Student: What chemical problem does this site on the TIGR02444 family protein from Ferrimonas pose?

Tutor: Its helices present aromatic, leucine and methionine side chains among charged and polar ones. A binder must cover the greasy parts closely while leaving the polar groups access to partners or water. All structures and effects here are computed, and none is measured.

Student: The target sequence is MITLQEFAAFSDKIWSQNQARTTALTLQDQHHIEPNLLLLALYLEQRHLYLNESQYRQLQQAQQSWVDSMLQPYRQLRKLAKQNLAEGDYRQMLAVELALERRSQQLIIRHLNGVSYAEDGDNFGAFLASQQLEVHLLPGTLLEQLGQLFSCTEPSLPTYDLR

The starting minibinder, 93 residues long, is DDDILKLVNLFADSKNKDEVFDEIDKSDLSEELKKALKYPFSIMFAINSLKKYPNLTYDEFKKKFDELLGGKYNFSEQFYEAAYKIKKQLSKQ

Here is the predicted structure of the unmutated complex.
Amino acid sequence: MITLQEFAAFSDKIWSQNQARTTALTLQDQHHIEPNLLLLALYLEQRHLYLNESQYRQLQQAQQSWVDSMLQPYRQLRKLAKQNLAEGDYRQMLAVELALERRSQQLIIRHLNGVSYAEDGDNFGAFLASQQLEVHLLPGTLLEQLGQLFSCTEPSLPTYDLR
Amino acid sequence: DDDILKLVNLFADSKNKDEVFDEIDKSDLSEELKKALKYPFSIMFAINSLKKYPNLTYDEFKKKFDELLGGKYNFSEQFYEAAYKIKKQLSKQ
């Protein structure tokens, strides 16, 4: 069973990496992809646990009402309010935004308590398909960055070398 | 972080703005963070109050939205458009 604390800790580690953060924000801002679903796919890949496209769609649905009603509007409001807030107040709005993202993570983890994982699969492919992303329509640099993220979540041992 | 998440969950589950704001005020959070929570929550409560009127025009929405917020904020046209889109999406539910 994956806990919220474990997933949040992994998420914070990934967010501390400049390249990973930039990639996730590009997906969020330009492709309307929730970072928490990408972060989950990366975490499951690290754990050698796999979900299919339908399961990723169900996870997206589990957070979708919260994303639509609060999280995505809050992001828009925070960015538009920036002109009216002192820098310190704006940074506090960013901290609140993190808490709103934690609720998305909580909704995802709650849904995961009822799923069965596969021991083999392709989290990257299933994630992309679940978001209805046509791979050929994404910038090649974005696809390369995503591929690097999924490769870098592998254990310290290369997959090929120990099979 | 845990205290803020509890307030966010209360906001998500509550239909009563006063209940949520009372709990924010009771919290150990800094005054700056309390303000940061109340700003978006006030706006979202106003939008949710208006979702029951699915046929509001944009201009009617802006007027009622400002009335609910007491005229405290100077929103851009882009902000009103975003708020109106959010309201329309919620009215479809």

Each trial alters the incumbent, the best binder so far. In the first, binder A36 rests on target Q92, and binder L37 on target V96. After A36P with L37F, is binding more or less avid?

Tutor: Far less avid, the prediction says, and no reliable complex emerges. Proline may distort the binder's helix 3, or phenylalanine may crowd the target, but the pair cannot be separated.

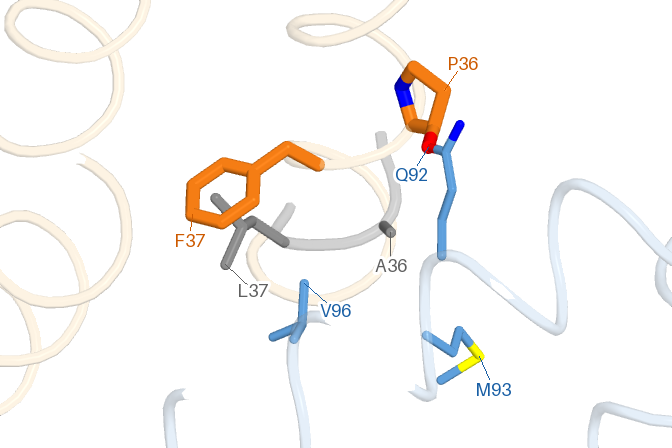
A36P and L37F near target Q92, M93 and V96, with old side chains gray, new ones orange and target residues blue. The close-ups each come from a single predicted structure, whose polar contacts are dashed; a bond that most other predictions lack is treated as absent in the text.

Student: Binder F11, in helix 1, lies against target W66 and M70. Does F11I make the binder stick better?

Tutor: No, predicted binding is much worse, with no dependable placement. Isoleucine is also hydrophobic, but shorter and branched near the backbone, so it probably cannot fill the ring's space.

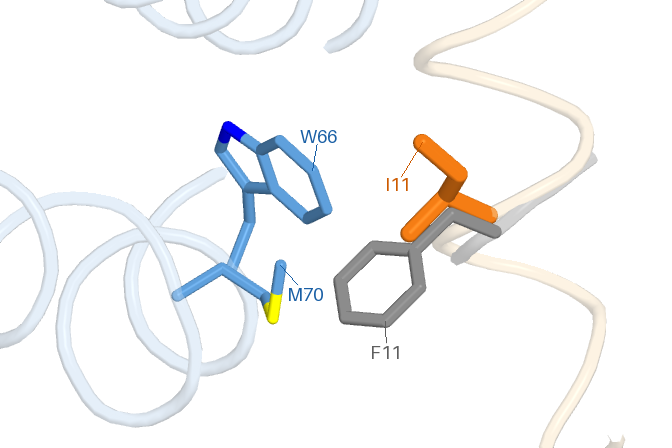
F11I beside target W66 and M70.

Student: Binder M44 contacts target M70 and P73, and binder F79 contacts target L77. Describe how M44R with F79Y compares.

Tutor: It is predicted to bind far more weakly, and its position is uncertain. A charge and a hydroxyl both enter greasy surroundings, where shedding water is costly; either could be responsible.

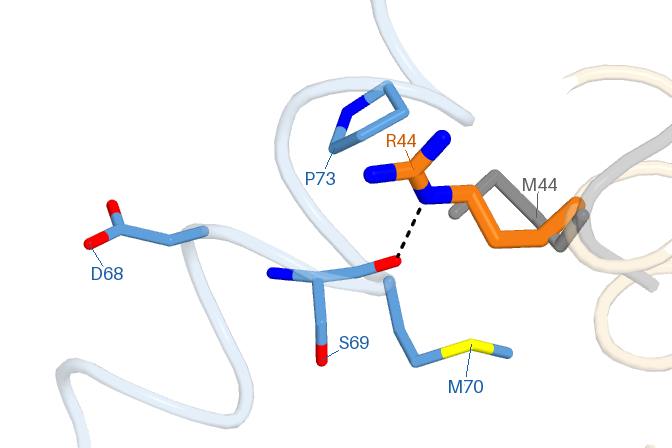
M44R beside target D68, S69, M70 and P73.

Student: Binder V8 nestles among target W66, A99, L100 and R103. Does V8Y raise or lower avidity?

Tutor: It lowers predicted avidity sharply, leaving no convincing complex. A position so enclosed probably has no room for tyrosine.

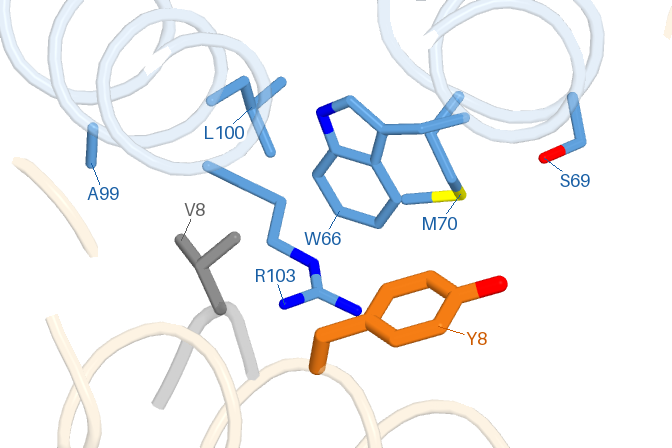
V8Y among target W66, S69, M70, A99, L100 and R103.

Student: Binder E32 grazes target D89 and Q92, while binder A82, in helix 5, has no steady contact. Do E32R and A82G together help?

Tutor: Yes, predicted binding improves, and this becomes the incumbent. Binder R32 settles against target Q92 and binder G82 skims target L80, though binder F11 loses target W66. Removing a negative charge near the target's aspartate may help, as may removing a methyl group; this trial cannot apportion credit.

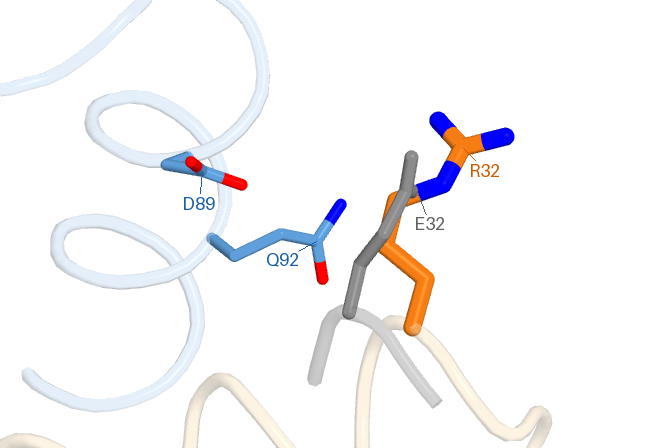
E32R beside target D89 and Q92.

Student: Binder K35 has no lasting contact with the target. How does K35R compare with the incumbent?

Tutor: Predicted binding is about equal, so the swap is dropped. Arginine keeps the charge and finds no partner either.

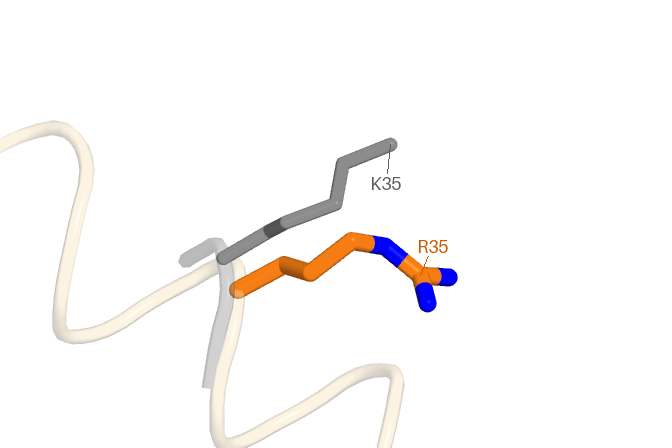
K35R, with no target residue close enough to be drawn.

Student: Binder Q78 now just brushes target L80 and Q83. After Q78N, is binding more or less avid?

Tutor: Apparently neither, in the prediction. The shorter amide brushes the same residues, suggesting that little depends on its length.

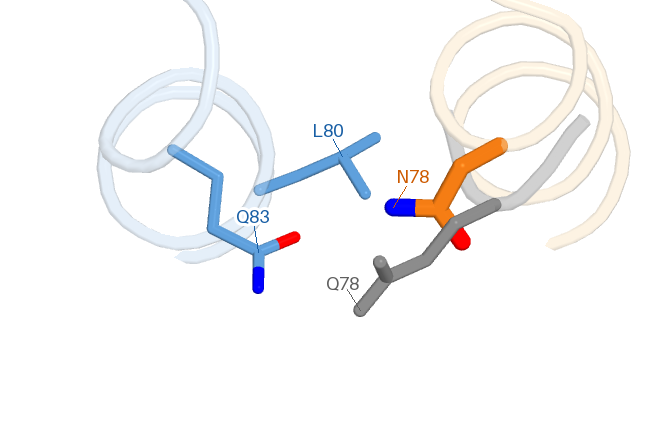
Q78N beside target L80 and Q83.

Student: Binder N9 hydrogen-bonds to target R103 and Q106, and binder F79 sits on target L77, L80 and A81. Does N9Q with F79W improve things?

Tutor: No, predicted binding is far worse, with no trustworthy arrangement. The longer amide might miss its partners, or tryptophan might be too bulky; neither is isolated.

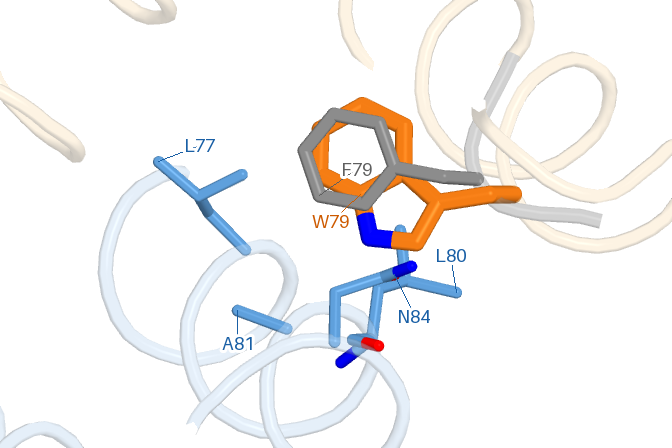
F79W beside target L77, L80, A81 and N84.

Student: Binder G82 lightly touches target L80. Describe the effect of G82A, which restores the starting residue.

Tutor: Binding is predicted to weaken. Alanine skims target L77 and L80, but three contacts disappear: binder I43 with target L77, binder F79 with target L80, and the hydrogen bond from binder Q89 to target Q76. Glycine thus helps in its own right, perhaps by letting the helix sit closer.

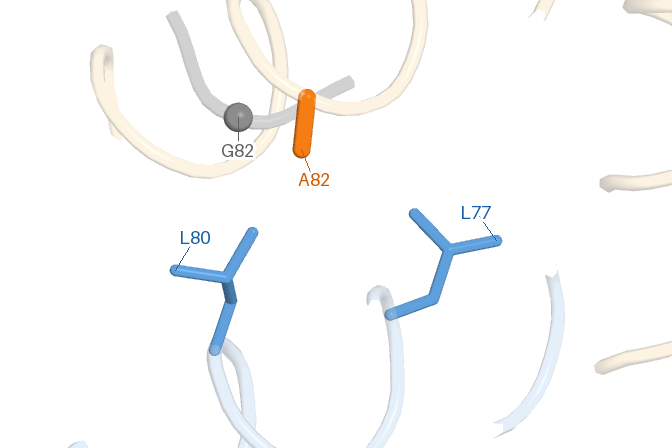
G82A beside target L77 and L80.

Student: Binder N9 has those bonds to target R103 and Q106, while binder L90 grazes target D68, S69 and P73. After N9G with L90A, does avidity rise or fall?

Tutor: It is predicted to fall. Binder G9 only brushes target R103, binder A90 has no steady contact, and binder A12 also loses target R103. The missing hydrogen bonds are a plausible cause, but the shortened leucine may contribute.

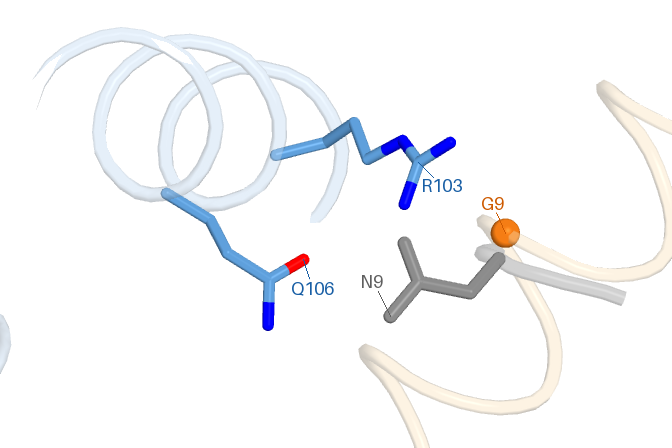
N9G beside target R103 and Q106.

Student: Binder A36 leans on target Q92. Does A36T make it stick better?

Tutor: No, predicted binding stays roughly where it is. Threonine keeps that contact, and binder Q78 gains a hydrogen bond to target Q83. There seems to be room for a slightly larger residue, but no reward, so alanine stays.

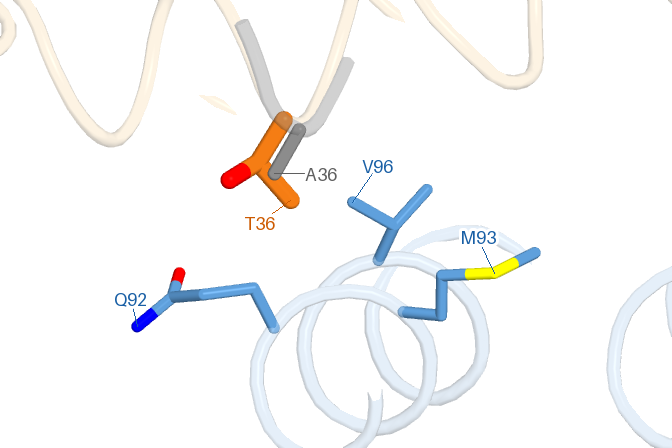
A36T near target Q92, M93 and V96.

Student: Back at binder G82, which skims target L80, how does G82F compare?

Tutor: It is expected to bind far more weakly, with no credible docking. Like the alanine result, this suggests too little space for a side chain, however well a ring suits leucine chemically.

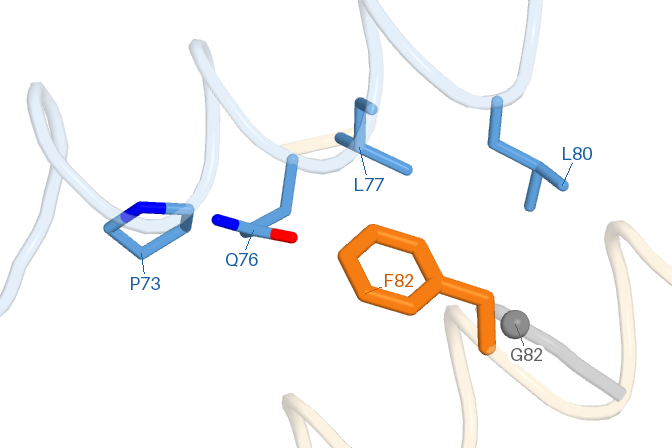
G82F beside target P73, Q76, L77 and L80.

Student: Next door, binder A83 also makes slight contact with target L80. After A83L, is binding more or less avid?

Tutor: More avid, by prediction, giving a new incumbent. Leucine presses against target L80, although binder F79 loses target L77. The longer side chain probably buries greasy surface that alanine hardly reaches.

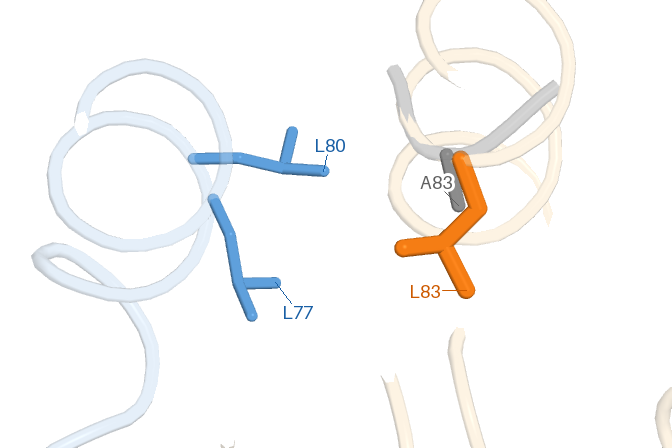
A83L beside target L77 and L80.

Student: Binder P40, in helix 3, meets target Y74 and M93. Does P40T help?

Tutor: Yes, predicted binding improves, and the swap joins the incumbent. Threonine contacts target Y74 and V96, binder N48 gains a hydrogen bond to the backbone of target S69, and binder F79 regains target L77. Binder M44 loses target L77, and binder L90 loses target S69. Unlike proline, threonine has a backbone NH, which may let the helix settle differently.

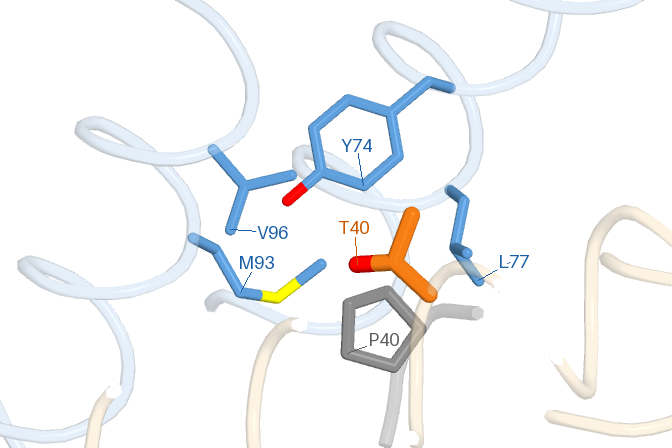
P40T among target Y74, L77, M93 and V96.

Student: Binder Q89 hydrogen-bonds to target Q76. Describe how the Q89K variant binds.

Tutor: Much as the incumbent does, in the prediction, so glutamine stays. Lysine merely grazes target Q76. The lost bond may be worth little because water can replace it.

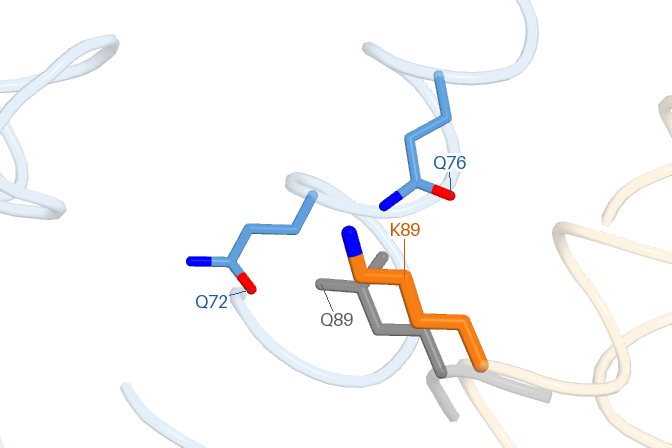
Q89K beside target Q72 and Q76.

Student: Binder F79 covers target L77, L80 and A81. Does F79L raise or lower avidity?

Tutor: Apparently neither; computed binding is similar, and phenylalanine stays. Leucine retains only target L80, which binder L83 loses. The contacts do not explain why these losses cost so little.

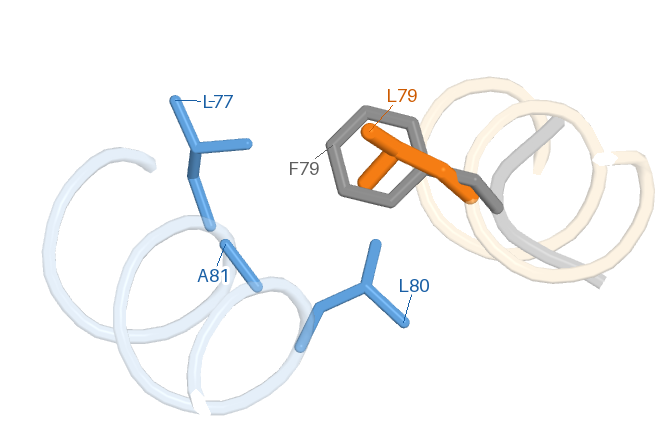
F79L beside target L77, L80 and A81.

Student: Binder G82 still skims target L80. With binder L83 and T40 now present, does G82A improve binding?

Tutor: No, predicted binding is far worse. Alanine rests against target L80, but binder I43 loses target L77, binder F79 loses target A81, and binder L83 loses target L80. The methyl probably acts as a wedge, gaining its own contact at its neighbours' expense.

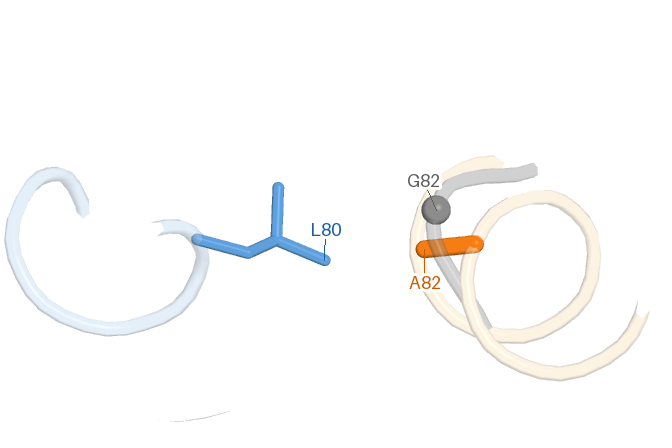
G82A beside target L80.

Student: Binder Q93, at the chain's end, lies against target D68. How does Q93N compare?

Tutor: Predicted binding is about the same, and the swap is not kept. Asparagine makes no steady contact, suggesting that this terminal touch adds little.

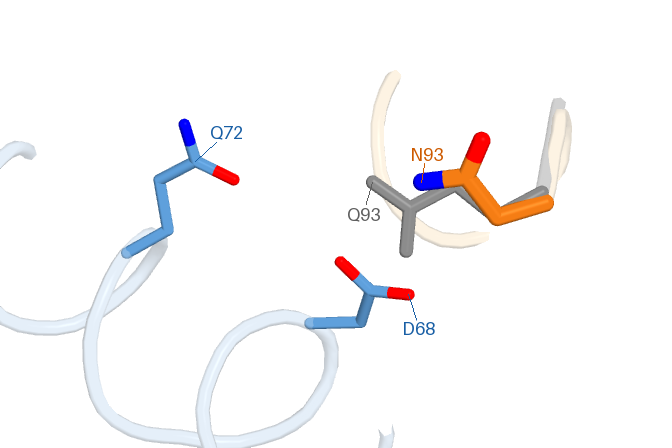
Q93N near target D68 and Q72.

Student: Which design is best overall?

Tutor: The one carrying E32R, P40T, A82G and A83L. It is predicted to bind far better than the start, with a confidently modelled interface. Its sequence is DDDILKLVNLFADSKNKDEVFDEIDKSDLSERLKKALKYTFSIMFAINSLKKYPNLTYDEFKKKFDELLGGKYNFSEQFYEGLYKIKKQLSKQ

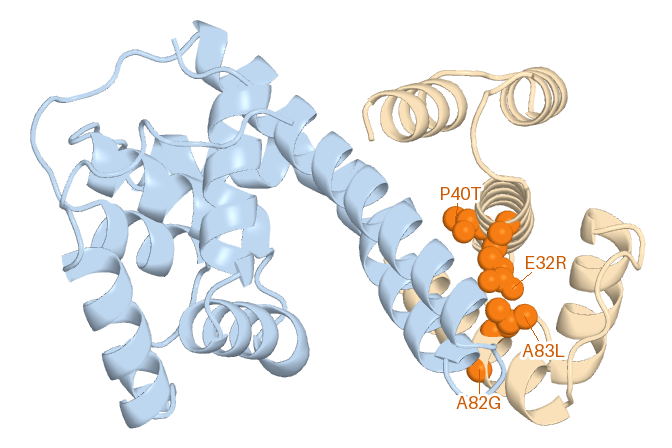
The final complex, with the target pale blue, the binder pale orange and side chains that differ from the start as orange spheres.

Student: So what does this target want from a binder?

Tutor: The predictions favor closely fitted hydrophobic side chains on three helices, supported by polar contacts. In helix 1, keep compact V8 among target W66, A99, L100 and R103, and aromatic F11 on target M70. Binder N9 hydrogen-bonds to target R103 and Q106, and binder D13 forms a salt bridge with target R103.

In helix 3, they favor threonine over proline at binder position 40, against target Y74 and V96. Binder L37, I43 and M44 supply greasy contacts, and binder R32 ends up in a salt bridge with target D89, though its own benefit is never isolated.

In helix 5, they favor glycine at binder position 82, leucine at 83 against target L80, and phenylalanine or leucine at 79. The swaps at binder positions 35, 36, 78, 89 and 93, made singly, change little.

Avoid tyrosine at binder position 8, isoleucine at 11, and even a methyl group at 82. Proline at 36, charge at 44 and larger rings at 79 are suspect too, but only on the evidence of paired swaps.